The target is a RusA family crossover junction endodeoxyribonuclease from Pediococcus pentosaceus: MANQVIKEQYSTEPLQGALHVQIKFYRSVQKSVSKVERRRRLSGVHRPTTKPDIDNLFKAVTDACTGIVWKDDNQIVSTKSDKFYSEDPRVEICVERL

The starting minibinder, 88 residues long, is: EEREFRVTVDLEPAPARGSSRGPSPNVRAAFRILEMLLGRPPTPRERAVIQAAFELAAELSPDADRLTFIFSARRGRVRVEVYARRRR

Predicted structure:
């Protein structure tokens, strides 16, 4: 499957109805850890127990999206948030209509 | 068949007319997400990228049943990808 980069003109209404919000936060492994610990972290055996706090991350996402991506936080009927290590640090935010 | 659109937001800032009142609450929250990822406050260029990504999401939404945002930082560069899935 190929991903394409396209900018198109669309209507600008927020997502309607019940939503599932999934957040995945990926941070780098600190350089100071052993080779064994690095492997454990990247495989998912160990997960980050450092900042950010998952509740703060969720709140920041909902504050950023309300009124733009969706109308009201009460539309979020289901959510999952996870913190991982990765060699590609990133935040993935997936919003899906149910 | 599922179709997916990806937009990569350019890092070139528009010529500034600075906000007289500061960033909106939404924009401030987006900066916090990026700060959590970076471990430092975002630069003006980085702030412009994340703001553009959220504005683009509003442009994509009426036919979408799933939106995915990926904010990444590699070697000090911030990249934002937006994916929209439409159902037919």
């Amino acid at each position: 499957m190929a991903n394409q980069v396209i900018k198109e003109q669309y209507s600008t209404e927020p997502l309607q109805g019940a939503l599932h919000v999934q957040i995945k936060f990926y941070r780098s492994v600190q350089k100071s850890v052993s080779k064994v610990e690095r492997r454990r972290r990247l495989s998912g055996v160990h997960r980050p127990t450092t900042k950010p706090d998952i509740d703060n991350l969720f709140k920041a996402v909902t504050d950023a999206c309300t009124g733009i991506v969706w109308k009201d936080d009460n539309q979020i009927v289901s959510t999952k948030s996870d913190k991982f290590y990765s060699e590609d640090p990133r935040v993935e935010i997936c919003v899906e209509r149910l | 068949e599922e179709r997916e659109f990806r937009v990569t937001v350019d890092l070139e800032p528009a010529p500034a007319r600075g906000s007289s009142r500061g960033p909106s609450p939404n924009v401030r929250a987006a900066f916090r997400i990026l700060e959590m990822l970076l471990g430092r406050p975002p630069t003006p260029r980085e702030r412009a990228v994340i703001q553009a990504a959220f504005e683009l999401a509003a442009e994509l939404s009426p036919d979408a049943d799933r939106l995915t945002f990926i904010f990444s930082a590699r070697r000090g560069r911030v990249r934002v990808e937006v994916y929209a899935r439409r159902r037919r």

The site on the target combines a helix that includes N56 to C65, a strand running from R90 to R97, and nearby loop residues such as T12, L15 and I68. The binder lays its first helix against the target helix and pairs its second strand with the target strand through backbone hydrogen bonds. Its second helix reaches the loops.

All structures and binding effects here are a model's informed guesses, and none has been measured. Each design makes one swap in the parent sequence, meaning the best binder so far, and is compared with it.

## Design 1: L67F

What happens when L67F puts an aromatic ring on the binder's second strand?

Prediction: The swap is strongly disfavored by the calculation. Leucine rests against target L15 while its backbone hydrogen bonds to target V95. With phenylalanine, the model cannot place the binder reliably, perhaps because the ring is too bulky for this spot.

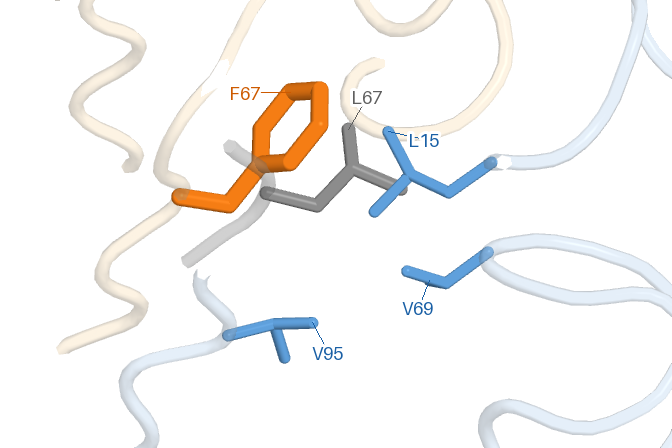
L67F beside target L15, V69 and V95, with the old side chain gray, the new one orange and target residues blue. Only one of the repeated predictions is pictured each time, with dashes for its possible hydrogen bonds; some don't hold up in repeat predictions, and the text doesn't count them.

## Design 2: E59A

How does the binder fare when E59A trims an acid from its second helix?

Prediction: Predicted affinity decreases. Glutamate leans on target T12, whereas alanine contacts target Y10. Trading one neighbor for another does not clearly explain the loss.

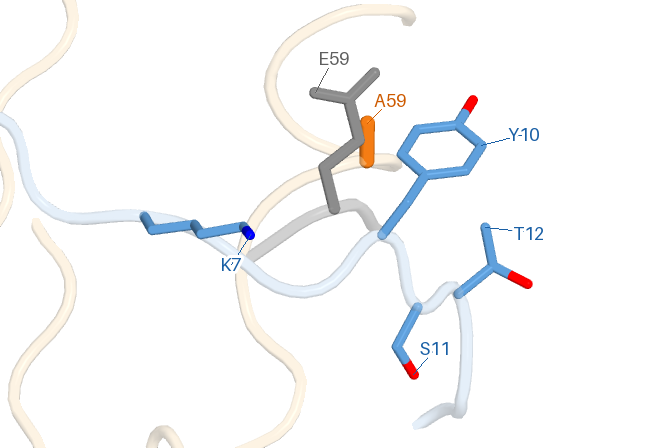
E59A with target Y10, S11 and T12.

## Design 3: F69K

What does F69K do by bringing a positive charge to the second strand?

Prediction: It is predicted to be very harmful. Phenylalanine meets target I93 with both its side chain and a backbone hydrogen bond. The lysine version has no dependable binding arrangement, probably because a charge is costly in such nonpolar surroundings.

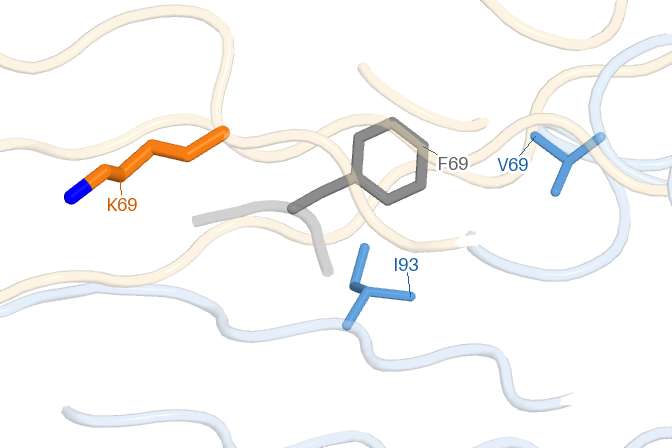
F69K, overlaid on the parent's pose, with target V69 and I93.

## Design 4: S61A

What follows when S61A removes a hydroxyl from the second helix?

Prediction: Predicted affinity increases greatly. Serine hydrogen bonds to the backbone of target E13 and touches target L15. Alanine gives up the bond but keeps L15, and binder A58 gains contact with target I68. A small nonpolar group may seat this helix better, and a hydrogen bond can be worth little when water offers the same. S61A joins the parent sequence.

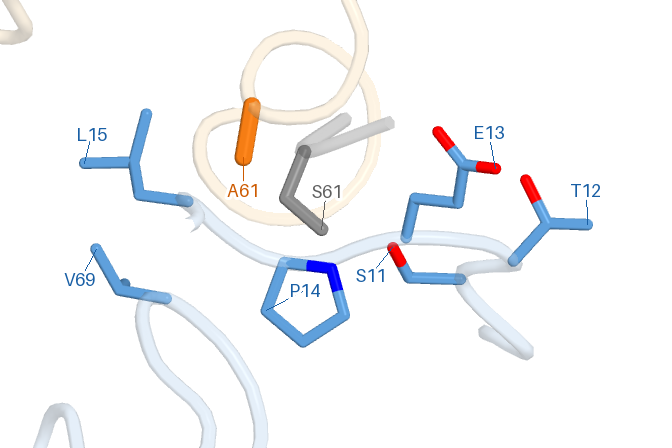
S61A with target T12, E13, P14 and L15.

## Design 5: A29G

Does it matter if A29G removes a methyl group from the first helix?

Prediction: The swap is predicted to be harmless, with no real gain. Alanine sits against target D63 and A64, while glycine only grazes these and target A60. Binder N26 also loses its hydrogen bonds to the D63 and A64 backbone, so those appear dispensable here. The parent sequence keeps alanine.

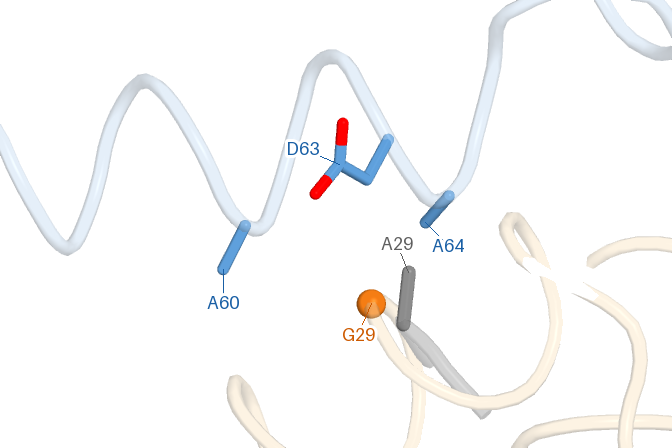
A29G with target A60, D63 and A64.

## Design 6: F71V

How does F71V, a smaller nonpolar side chain on the second strand, compare?

Prediction: Predicted affinity decreases sharply. Valine preserves the backbone hydrogen bond to target V91 but loses the ring's contact with target I93, and binder F54 parts from target C65. Although valine suits strands, it seems too short to fill this space.

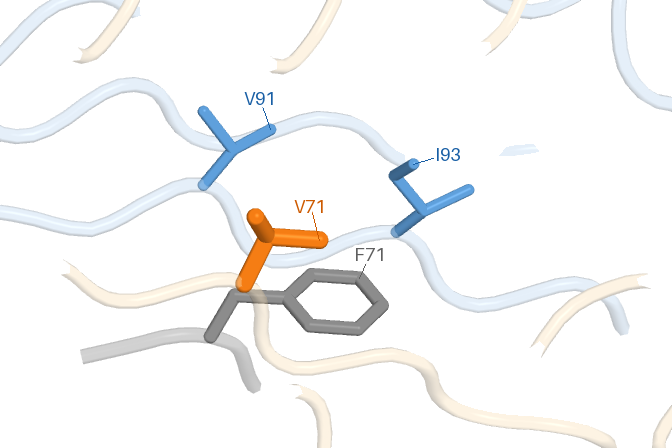
F71V with target V91 and I93.

## Design 7: A61L

What comes of enlarging the second helix's new alanine with A61L?

Prediction: The calculation disfavors it. Leucine contacts target T12 in place of L15. Binder F54 and A58 lose target C65 and I68, and binder D65 no longer nestles against target R97. Salt bridges appear from binder D65, R66 and R74 to target R97, E96 and D88, respectively, without making up the deficit. The larger side chain probably props the helix away from the target.

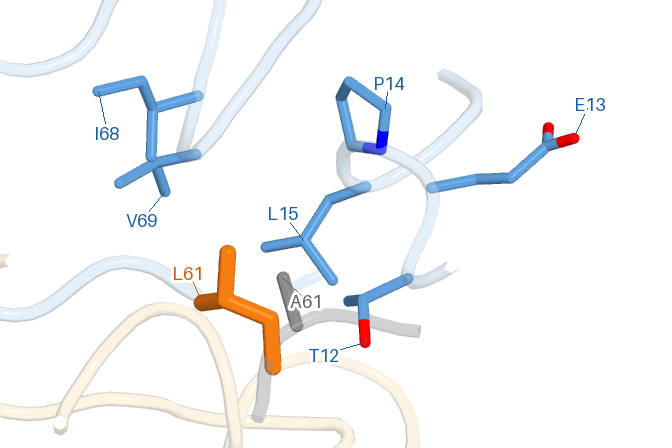
A61L with target T12, L15 and I68.

## Design 8: S24Y

What is the effect of S24Y, which places a large aromatic residue in a binder loop?

Prediction: Predicted affinity is about the same. Serine makes no lasting contact, while tyrosine hydrogen bonds to the backbone of target A64 and lies against target I68. Binder N26 loses its hold on A64 but now touches target D63, and binder A29 reaches target A60. Gains and losses may cancel, and the swap is not kept.

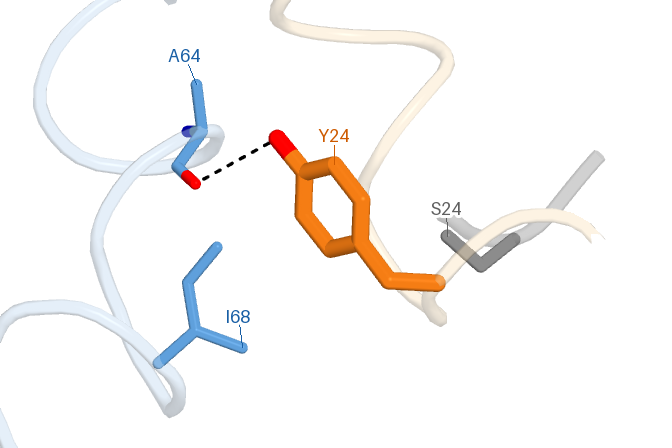
S24Y with target A64 and I68, the old binder overlaid on the new pose.

## Design 9: R17H

And R17H, which exchanges a loop arginine for histidine?

Prediction: The calculation is indifferent. Neither side chain consistently reaches the target, which likely explains why size and charge matter little here. Arginine stays.

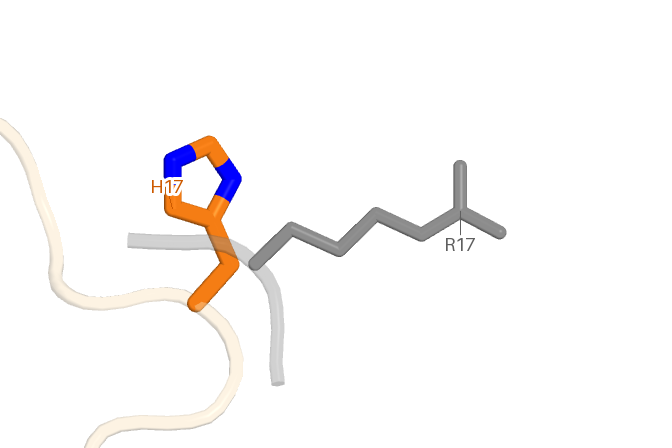
R17H, the old binder overlaid on the new pose, with no target residue near enough to show.

## Design 10: R66V

What happens when R66V puts a short, branched residue on the second strand?

Prediction: It is strongly disfavored by the calculation. Arginine lies across target C94 and E96, but valine reaches only E96. Binder F54, A61 and D65 also lose contact with target C65, L15 and R97, respectively. Binder F69 gains target V69, binder S72 gains target R90, and binder R87 forms a salt bridge to target E96, yet these do not compensate. Arginine's length, charge or both may matter.

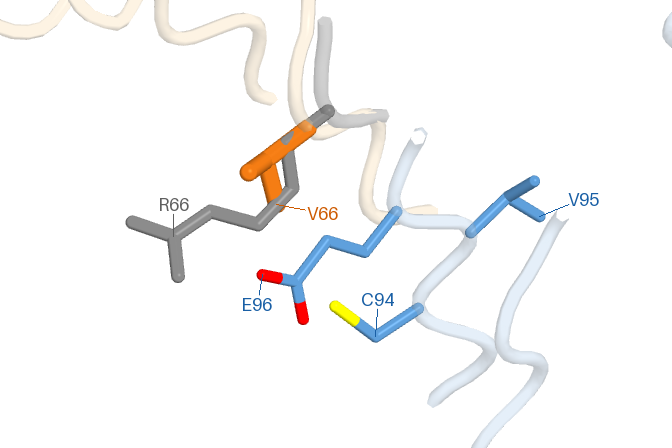
R66V with target C94, V95 and E96.

## Design 11: F71E

How does the second strand respond to an acid, with F71E?

Prediction: Predicted affinity decreases steeply. Phenylalanine supplies a backbone bond to target V91 and a ring against target I93, whereas with glutamate the model finds no trustworthy placement. Taken with F71V, this suggests a need for both bulk and nonpolar character.

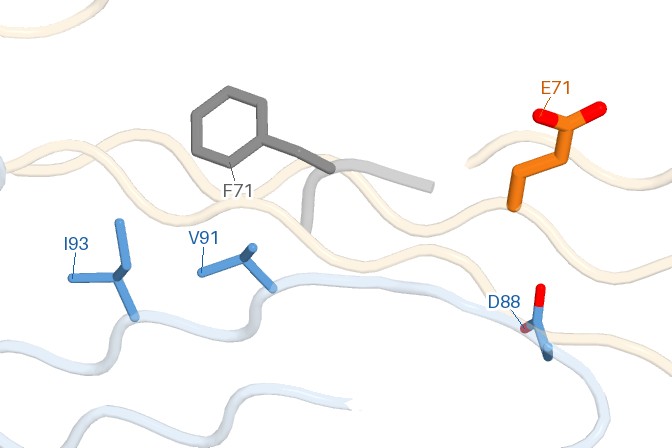
F71E, overlaid on the parent's pose, with target D88, V91 and I93.

## Design 12: I70E

What about an acid one position earlier, with I70E?

Prediction: The swap is predicted to be very harmful. Isoleucine rests on target R90 and E92, but glutamate holds neither. The binder shifts, and its D65 and R66 slip from target R97 and E96. Charged side chains have nonpolar stems that isoleucine can cover, while glutamate may be repelled by E92.

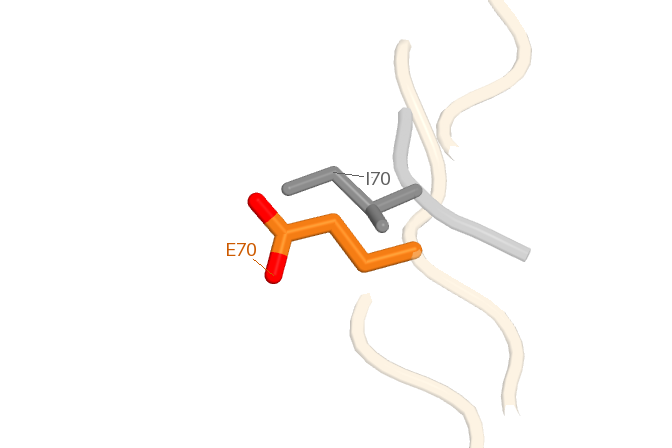
I70E, the old binder overlaid on the new pose, with no target residue near enough to show.

## Design 13: F69L

What does F69L do by exchanging a second-strand ring for a branched hydrocarbon?

Prediction: It is predicted to be helpful. Leucine keeps the backbone hydrogen bond to target I93 but loses the side-chain contact with it, so the contacts do not explain the gain. Unlike lysine it remains nonpolar, and it may fit more easily than the ring. F69L joins S61A in the parent sequence.

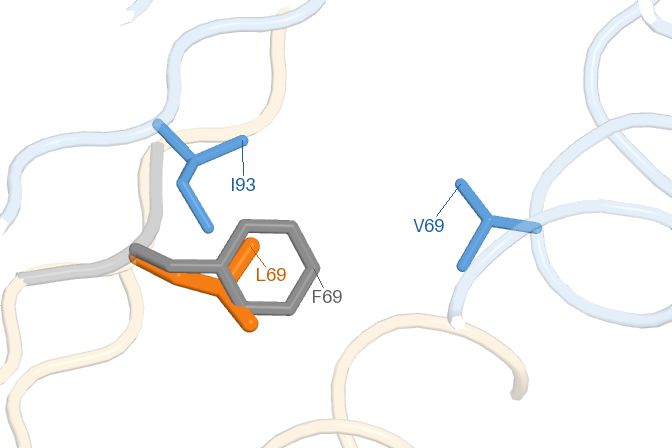
F69L with target V69 and I93.

## Design 14: L67V

How does shortening a second-strand leucine with L67V turn out?

Prediction: It is predicted to be harmless, though no improvement. Valine loses contact with target L15 and keeps the backbone bond to target V95. Set beside L67F, this suggests that the position tolerates shrinking better than added bulk. Leucine stays.

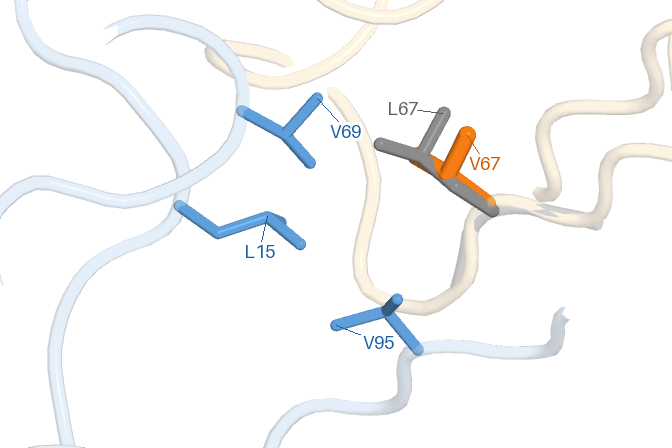
L67V with target L15, V69 and V95.

## Design 15: L37V

What does the same shortening do in the first helix, with L37V?

Prediction: Predicted affinity decreases greatly. Leucine touches target F25, P89, R90 and V91, while valine retains only R90 and V91. The pocket seems to need leucine's reach, and valine is also less comfortable in a helix.

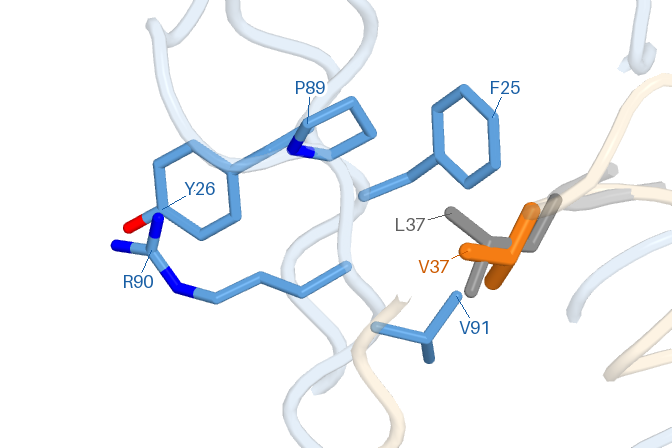
L37V with target F25, P89, R90 and V91.

## Design 16: F5V

What follows when F5V removes a ring from the binder's first strand?

Prediction: Predicted affinity hardly changes. Neither residue has a persistent target contact, so the position probably contributes little to the interface. The parent sequence is unchanged.

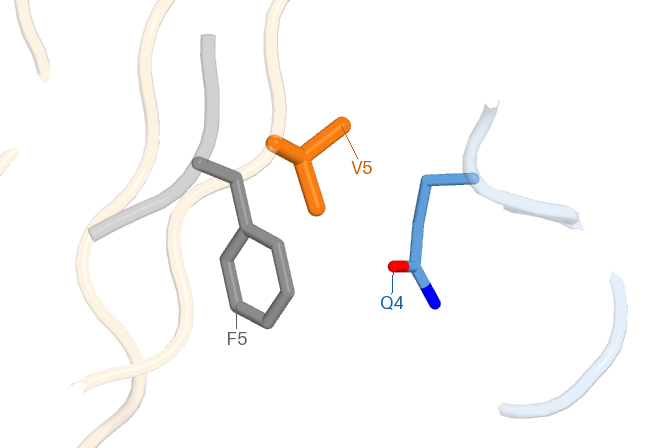
F5V with target Q4.

## Design 17: G22V

How does the binder take G22V, which gives a loop glycine a side chain?

Prediction: The swap is neither favored nor disfavored by the calculation. Valine restricts a backbone more than glycine does, but neither residue engages the target steadily here. Glycine stays.

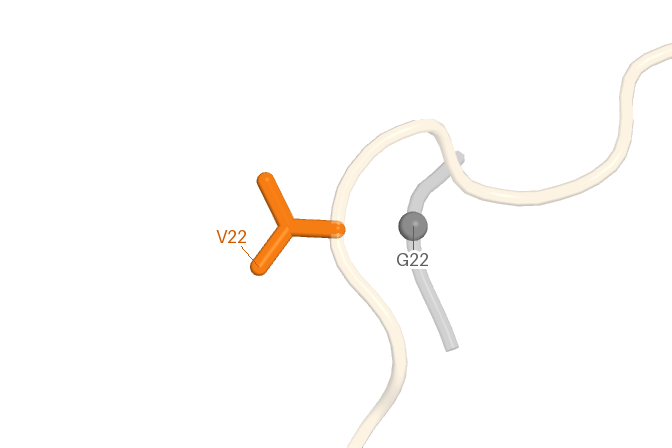
G22V, with no target residue near enough to show.

## Design 18: R66M

What happens with R66M, a long, uncharged side chain on the second strand?

Prediction: It is predicted to be harmful. Methionine touches target C94 and E96 just as arginine does, although binder L37 loses target F25. The penalty is milder than for valine in the earlier parent sequence. Length may therefore do part of the job, with a positive charge near the acidic E96 doing the rest.

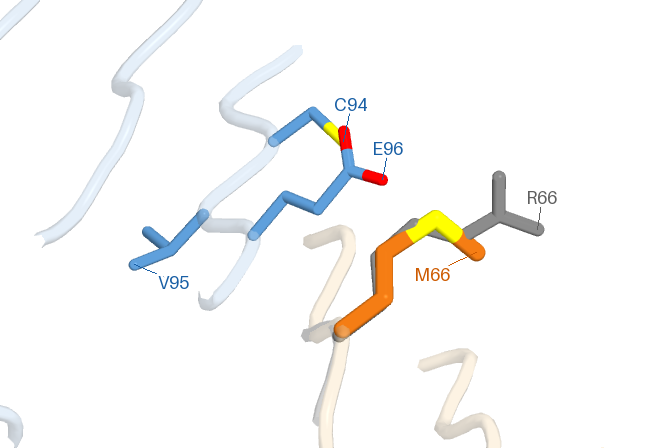
R66M with target C94, V95 and E96.

## Design 19: A29K

What is the result when A29K puts a long, basic residue in the first helix?

Prediction: Predicted affinity decreases. Alanine touches target D63 and A64, but lysine keeps only D63. Binder R32 loses its salt bridge to D63, and binder N26 loses both its bond to the D63 backbone and its side-chain packing against A64. Since glycine is tolerated, lysine probably crowds the helices or competes with R32.

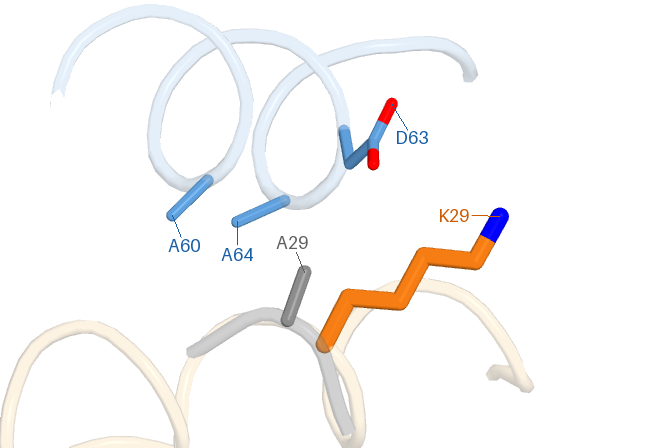
A29K with target A60, D63 and A64.

## What the target wants

The best design overall carries S61A+F69L. Its predicted affinity is far above that of the start, and its interface is modelled with confidence. Its sequence is: EEREFRVTVDLEPAPARGSSRGPSPNVRAAFRILEMLLGRPPTPRERAVIQAAFELAAELAPDADRLTLIFSARRGRVRVEVYARRRR

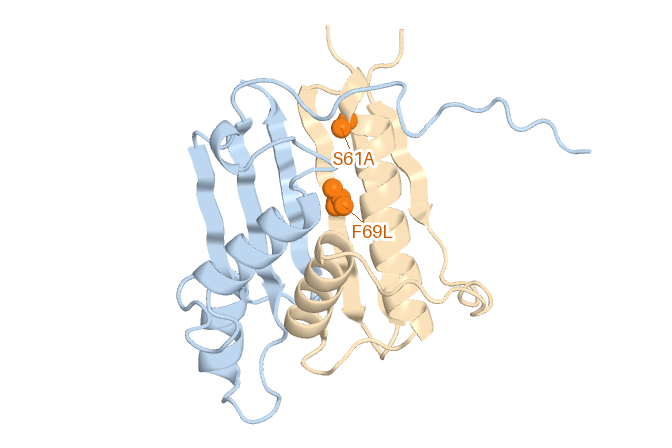
The whole final complex, with the target pale blue, the binder pale orange and the side chains that differ from the start as orange spheres.

The predictions favor a binder strand paired along target P89 to R97, with side chains matched to each position. On the binder, that means a large nonpolar ring at 71 against target I93, leucine at 69, and leucine or valine at 67. They also favor isoleucine at 70 over target R90 and E92, and a long, positive arginine at 66 over target C94 and E96.

In the binder's helices, they favor leucine at 37 reaching toward target F25, alanine at 61 beside target L15, a tiny residue at 29, and glutamate over alanine at 59. Binder N26, R32, I33, M36 and F54 also hold the target helix in the model, although no swap tests them directly. Positions 5, 17, 22 and 24 tolerate the changes tried without benefiting.

The calculation disfavors lysine at binder position 69, glutamate at 70 or 71, and a short or uncharged residue at 66. It also argues against added bulk at 29, 61 or 67, and against shrinking 37 or 71. Across these designs, a well-fitting side chain tends to count for more in the predictions than an extra hydrogen bond or salt bridge.